# Reading a minibinder's interface with a DUF4258 protein

The starting design is an 87-residue helical minibinder that rests mainly through its third and fourth helices on a DUF4258 domain-containing protein from an Armatimonadota bacterium.

Target: MTMPLIDHIQALARQGQVEWSSHARQKCYRHNINPDAVINAIASGCELVENYPDDPRGHSCLVLTFEAGVRPLHVVLGVADPSRLVIITVYEPDPHQWIDWRVRRK

Starting binder: VSLAEKFERFLRRNKRQFVREYRRVAGLDVSDEEILQRSRDIVDRYGGTSALGPYVESAIRDAEEEDDGRADLEQIAAAIKAAAARQ

The two are predicted to dock like this:
């Protein structure tokens, strides 16, 4: 039985099955984002914004979550390996590019 | 203004670093302008269907927030090279 991707992502985050790219850690540092808070936010609830099953660098996706319940974050996750999440990058979505952080403008 | 158009503006501000990084990763012997044009075209084609779009948006956001966005250039160059190889 294959669970929905978002449920799989949340389960892996709850289990601590997470690997950070060095790039994503540096983005957190530069932008005063707590990496543990990102994992906790994903585990508590996140939404799948876009899915990239055919990404040339392997199956990845974009999720929306909220650091500390208030700061919207987009997180790019590598999901090619079903046993772990790779945190590829993290950023705060630009309201000029996204409606409600969820739908690409134009 | 499309993401690809914003990306081209960002690249022209960071042209030297991006071209250096792209040549390092891809090993191409083409002009700087051809690298920029190919990169813009790849973002236009693949930016909505791969993580390349988010990588580009992250870099543009950093540049707007007084960060120069240079930390993203290696990731962007590698993603553009990977997308180009699929063509």
């Amino acid at each position: 039985m294959t669970m929905p991707l978002i449920d799989h992502i949340q389960a892996l985050a709850r289990q601590g099955q997470v690997e950070w790219s060095s790039h994503a850690r540096q983005k957190c540092y530069r932008h005063n984002i707590n990496p543990d808070a990102v994992i906790n936010a994903i585990a508590s609830g996140c939404e799948l914004v876009e899915n990239y099953p055919d990404d040339p660098r392997g199956h990845s996706c974009l999720v929306l979550t909220f650091e500390a319940g208030v700061r919207p974050l987009h997180v790019v996750l590598g999901v090619a390996d079903p046993s772990r999440l790779v945190i590829i990058t993290v950023y705060e979505p630009d309201p000029h590019q996204w409606i409600d952080w969820r739908v690409r403008r134009k | 203004v499309s993401l690809a158009e914003k990306f081209e503006r960002f690249l022209r501000r960071n042209k030297r670093q991006f071209v250096r990084e792209y040549r390092r990763v891809a090993g191409l012997d083409v002009s700087d302008e051809e690298i920029l044009q190919r990169s813009r075209d790849i973002v236009d084609r693949y930016g909505g269907t791969s993580a390349l779009g988010p990588y580009v948006e992250s870099a543009i956001r950093d540049a707007e927030e007084e960060d120069d966005g240079r930390a993203d250039l290696e990731q962007i160059a590698a993603a553009i090279k990977a997308a180009a190889a699929r063509q």

Binder helix 3 crosses the target's strands at Y52, V76 and Y91. Helix 4 reaches from the target's helical H23 and K27 to its loop residues P56 and R57. All structures and binding effects here are computed, not measured. Each step makes replacements in the baseline, the best binder so far.

## Step 1: L3R

L3, in helix 1, grazes target Q97 and R104. What does arginine do here?

Result: The predicted effect is strongly negative, and no reliable pose emerges. Repulsion from target R104 may contribute.

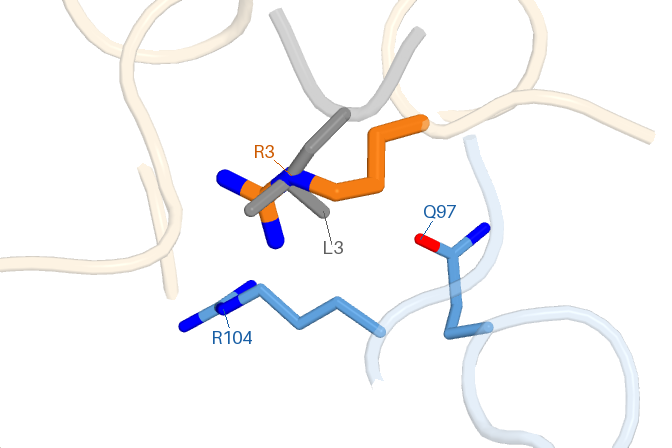
L3R near target Q97 and R104, with the old side chain gray, the new one orange and target residues blue. Each close-up shows one of several predicted models, with close polar atoms joined by dashes; the text counts only contacts that most of the models share.

## Step 2: Q75E

Q75, in helix 4, lies against target H23 and hydrogen-bonds to it. How does glutamate compare?

Result: A large predicted gain makes this the baseline. E75 keeps both contacts while the pose shifts, adding a hydrogen bond from binder Y55 to target H23. The negative charge probably suits the nearby target K27 and R30.

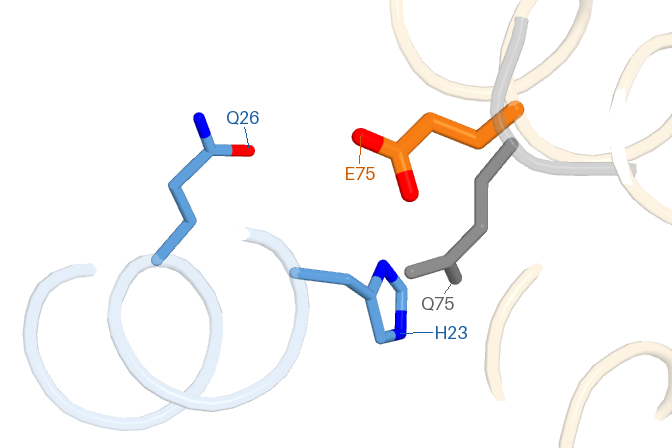
Q75E beside target H23 and Q26.

## Step 3: K15R+A51G+D67P+R86A

The backbone of A51, in helix 3, hydrogen-bonds to target D55, and R86 rests on target P56 and R57. K15 and D67 lack steady contacts. What follows from replacing all four?

Result: This is a better predicted binder and becomes the baseline. G51 adds a backbone hydrogen bond to target S60, and A86 preserves the packing. Glycine may fit more closely and alanine may ease repulsion from target R57, but neither effect is isolated.

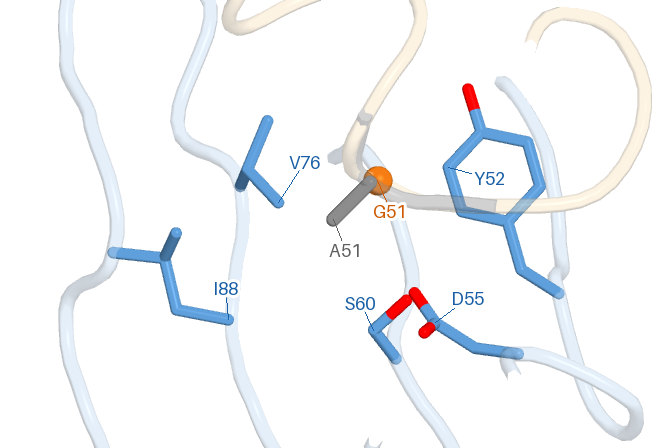
A51G near target Y52, D55 and S60.

## Step 4: Y46F+G51S+D62E+E66M

Y46 touches target P56, and G51 bonds to target D55 and S60. D62 and E66 form salt bridges with target K27 and R30, respectively. How do these replacements fare?

Result: They are predicted to weaken binding greatly. E62 bridges to both basic residues, but M66 loses its salt bridge, and S51 bonds to target R57 in place of S60. Either loss could matter.

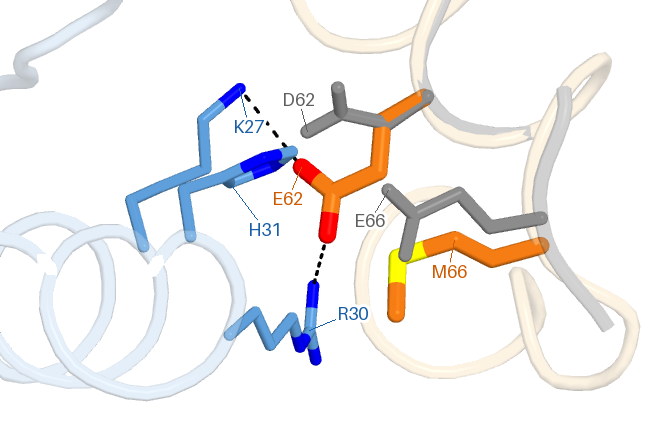
D62E+E66M with target K27, R30 and H31.

## Step 5: D68L

Loop residue D68 only brushes target R30. Does leucine make a difference?

Result: The variant is expected to be a much weaker binder. L68 makes the same marginal contact, so the contacts offer no explanation. Removing negative charge near a basic patch is one possible cause.

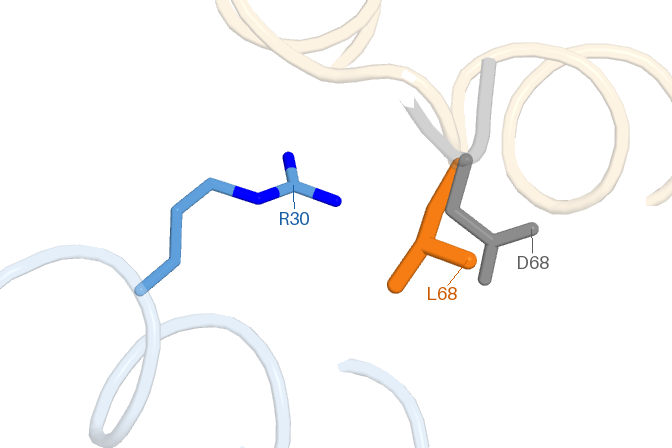
D68L near target R30.

## Step 6: Y46W+Y55T

Y46, in helix 2, rests on target P56. Y55, in helix 3, hydrogen-bonds to target H23 and lies against I88 and T89. What happens when one grows and the other shrinks?

Result: The predicted effect is positive, and both enter the baseline. W46 keeps its contact, while T55 hardly reaches the target. Binder D72 and E75 gain salt bridges to target K27, and E75 switches its hydrogen bond from target H23 to T89. Removing the bulky ring at 55 may allow this rearrangement.

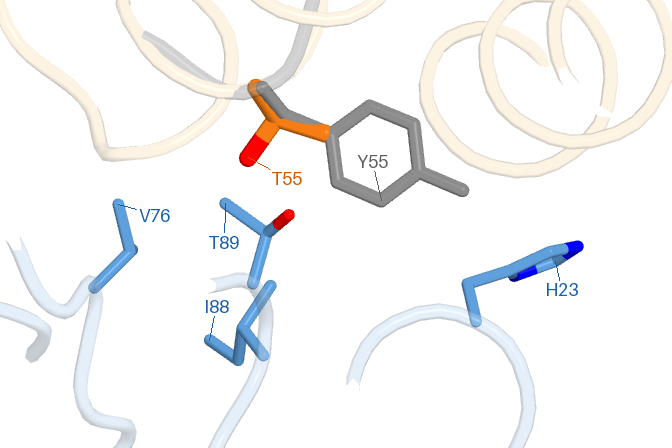
Y55T among target H23, V76, I88 and T89.

## Step 7: S58F

S58, in helix 3, sits against target Y91. How does an aromatic ring fare there?

Result: The predicted loss is large. F58 reaches target Y52 and V76 as well, but the pose shifts and binder G51 loses both backbone bonds to the target. The ring seems too bulky for the earlier fit.

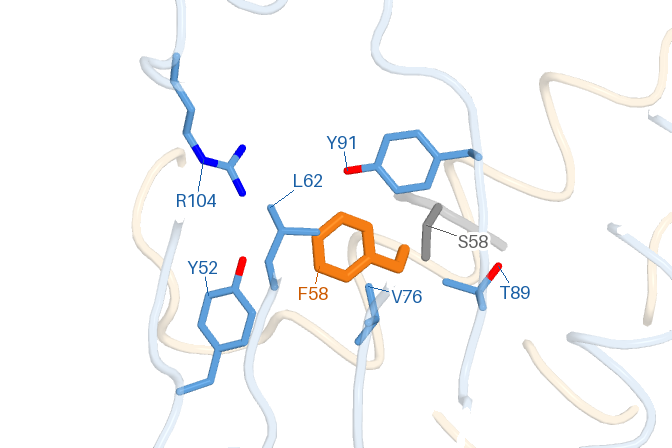
S58F with target Y52, V76 and Y91.

## Step 8: R61V+E66V+A83S+A86L

R61 and E66 form salt bridges with target D94 and R30, respectively, while A83 and A86 touch target R57. What does this set do?

Result: It gives a far poorer predicted binder. Neither valine holds a steady contact, S83 only skims the target loop, and L86 retains just target P56. The missing charge pairs are a likely cause.

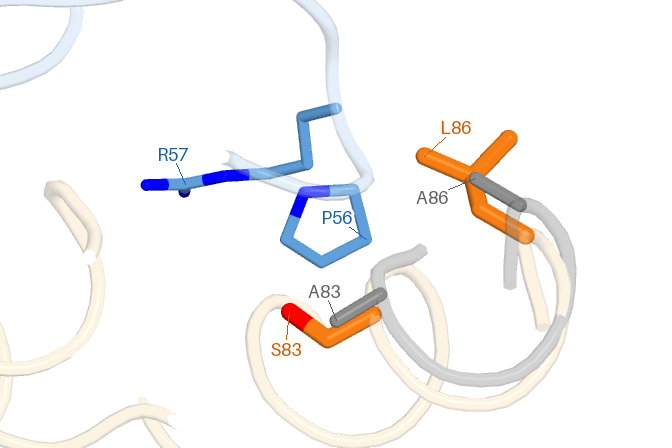
A83S+A86L beside target P56 and R57.

## Step 9: S50R+R61Y+D68N+A86V

S50 touches target D55, R61 pairs with target D94, D68 grazes target R30, and A86 meets target P56 and R57. Which way does the prediction move?

Result: Binding is predicted to weaken sharply, with no dependable pose. Tyrosine cannot reproduce the salt bridge of R61, though any of the four could contribute.

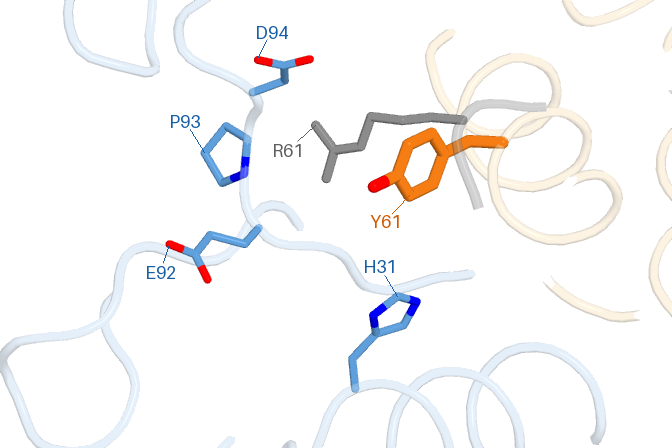
R61Y near target H31, E92, P93 and D94.

## Step 10: E57D+R61P+E75D+A82N

E57, R61 and E75 pair with target R104, D94 and K27, respectively, and A82 touches target R57. What comes of replacing them?

Result: A large predicted loss follows, and the binder's placement is uncertain. Proline may distort helix 3, and the shorter acids may not reach their partners.

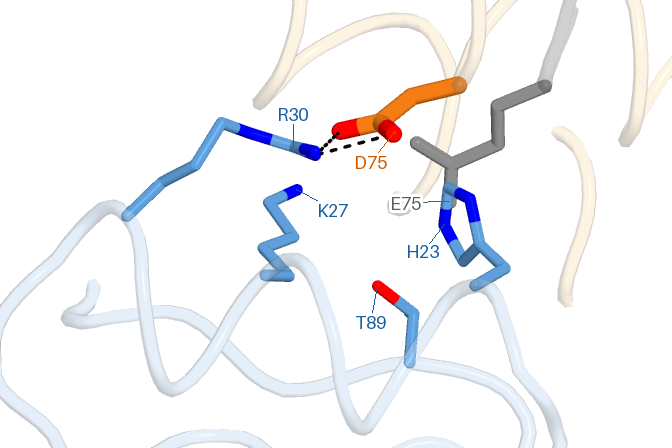
E75D with target H23, K27, R30 and T89.

## Step 11: A63I+D72P

A63 brushes target R30, while D72, in helix 4, forms salt bridges with target K27 and R30. How do isoleucine and proline compare?

Result: Predicted binding is essentially unchanged, and the baseline stays. I63 has no steady contact, and P72 lies against target R30. Binder D62 picks up a salt bridge to that arginine, perhaps offsetting those lost.

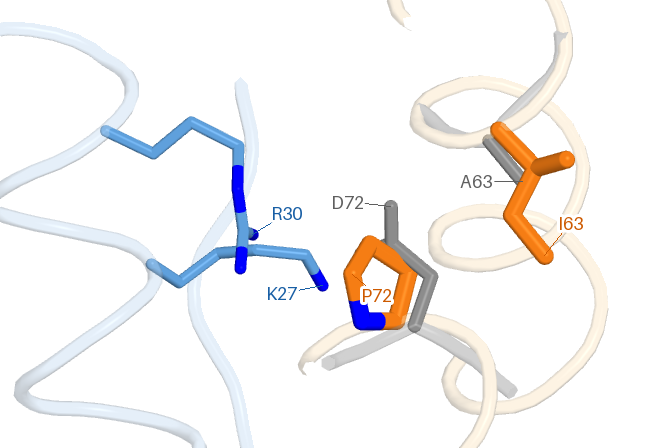
A63I+D72P near target K27 and R30.

## Step 12: E66K+E74Q+A79V+A82R

E66 pairs with target R30, and E74 grazes target H23. A82 and, faintly, A79 touch target R57. What does a more positive surface do?

Result: The design is expected to be a far weaker binder. K66 has a backbone bond to target R30 instead of a salt bridge, and R82 sits close to the like-charged target R57. Repulsion plausibly contributes.

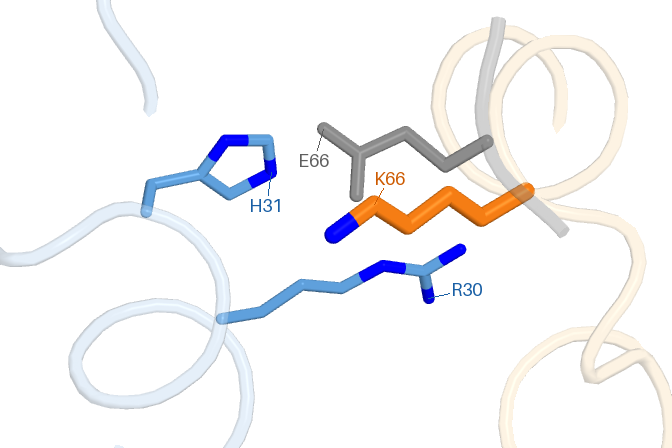
E66K beside target R30 and H31.

## Step 13: W46Y+G51P+A84L+A86R

W46 and A86 meet target P56, G51 bonds to target D55 and S60, and A84 has no steady partner. How does this combination fare?

Result: Its predicted effect is strongly negative, leaving no trustworthy pose. Proline is one suspect, since it restricts the backbone at 51 and removes its amide hydrogen.

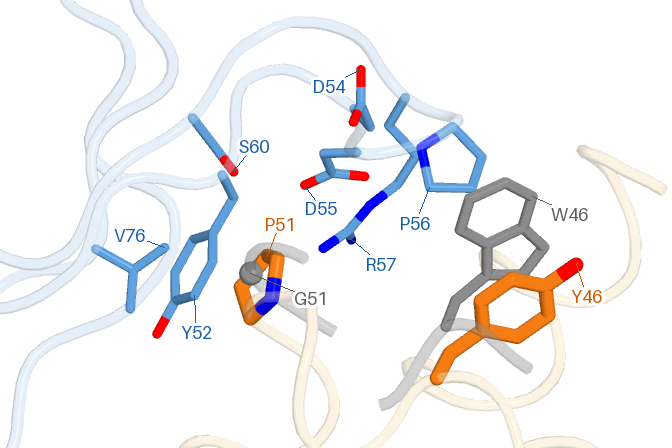
W46Y+G51P with target D55, P56 and S60.

## Step 14: K6S+T49L+G51F+P54L

K6 and T49 skim the target. G51 bonds to target D55 and S60, and P54 nestles against target Y52, V76 and Y91. What does a more hydrophobic set bring?

Result: The variant is a much poorer predicted binder and cannot be placed reliably. Larger side chains at 51 and 54 may crowd the target's strands.

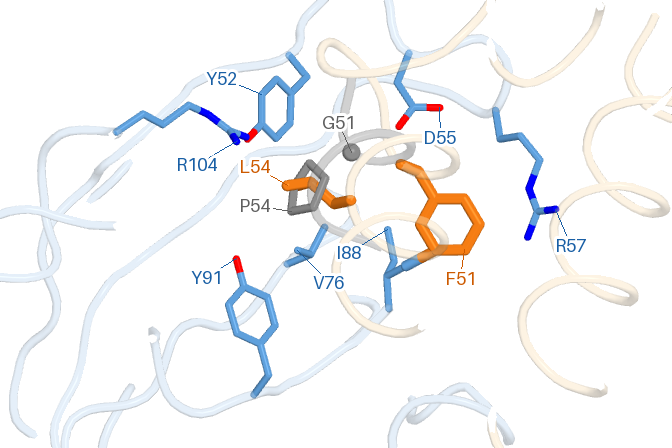
G51F+P54L among target Y52, D55, V76 and Y91.

## Step 15: A82P

A82, late in helix 4, lies against target R57. What is the effect of proline?

Result: It is predicted to weaken binding greatly. P82 keeps the contact, but binder A86 loses its own with target R57, suggesting a disturbed helix end.

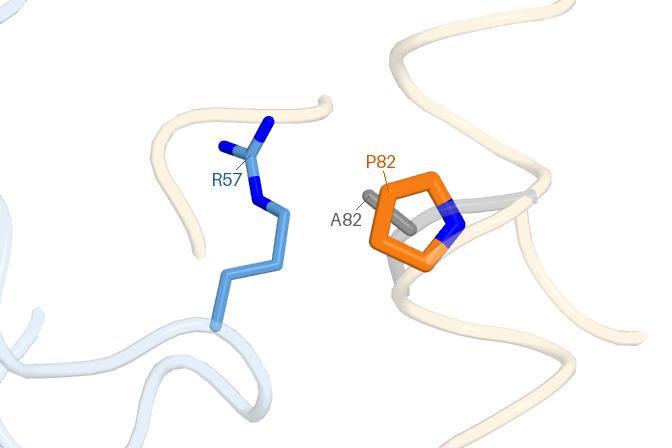
A82P beside target R57.

## Step 16: W46A+E74T

W46 rests on target P56, and E74 lightly touches target H23. How do smaller residues compare?

Result: They bring a large predicted loss and no reliable pose. Removing the ring that meets the target proline may explain it, although E74T also removes a charge.

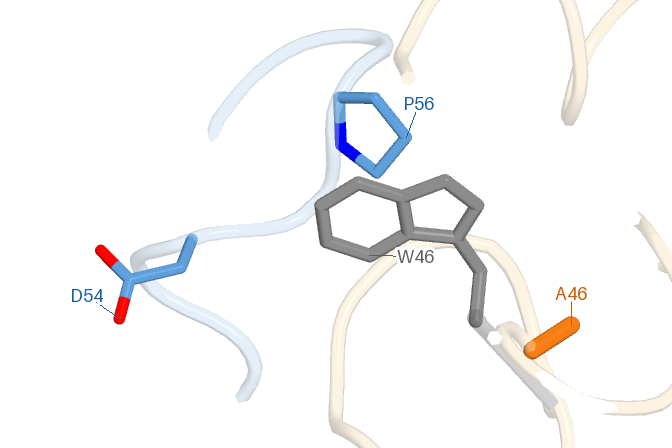
W46A near target D54 and P56.

## Step 17: L52Q+A63Q

In helix 3, L52 grazes target D55 and R57, and A63 grazes target R30. What do two glutamines change?

Result: A much weaker binder is expected, with its pose unresolved. Such faint contacts explain little, though L52 may support the binder's own fold.

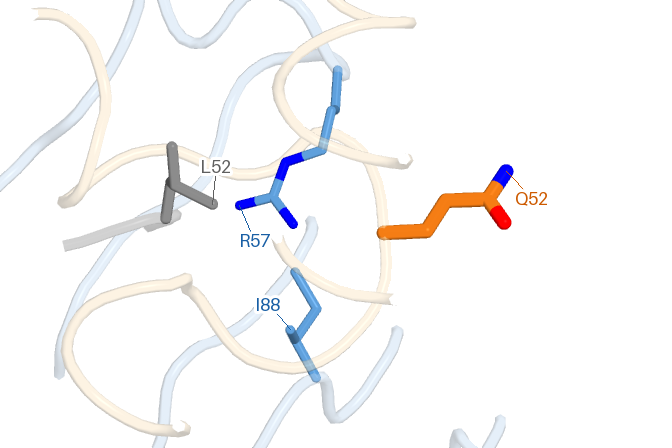
L52Q near target R57 and I88.

## What this target wants from a binder

The best design carries K15R+Y46W+A51G+Y55T+D67P+Q75E+R86A. It is a far better predicted binder than the start, with a confidently modelled interface.

Final binder: VSLAEKFERFLRRNRRQFVREYRRVAGLDVSDEEILQRSRDIVDRWGGTSGLGPTVESAIRDAEEEPDGRADLEEIAAAIKAAAAAQ

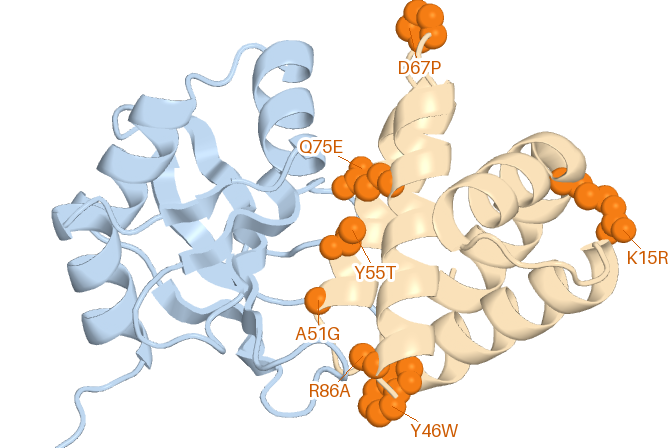
The final complex, with the target pale blue, the binder pale orange and side chains that differ from the start as orange spheres.

The predictions favor acidic binder residues facing target K27 and R30. E75 and D68 have support from single replacements, while D62 and E66 supply salt bridges and D72 appears dispensable. Elsewhere, binder R61 complements target D94, and binder E57 complements target R104.

Over the target's strands, the predictions favor compact residues: G51 for its backbone bonds, P54 and S58 for packing, and possibly T55 for room. Against target P56 and R57, the preferred design has an aromatic ring at 46 and alanines at 82, 83 and 86.

The predictions disfavor arginine at binder position 3, leucine at 68, phenylalanine at 58 and proline at 82. Less certainly, because the replacements come in groups, they also disfavor bulk at 51 or 54, positive charge at 66 or 82, and the loss of R61.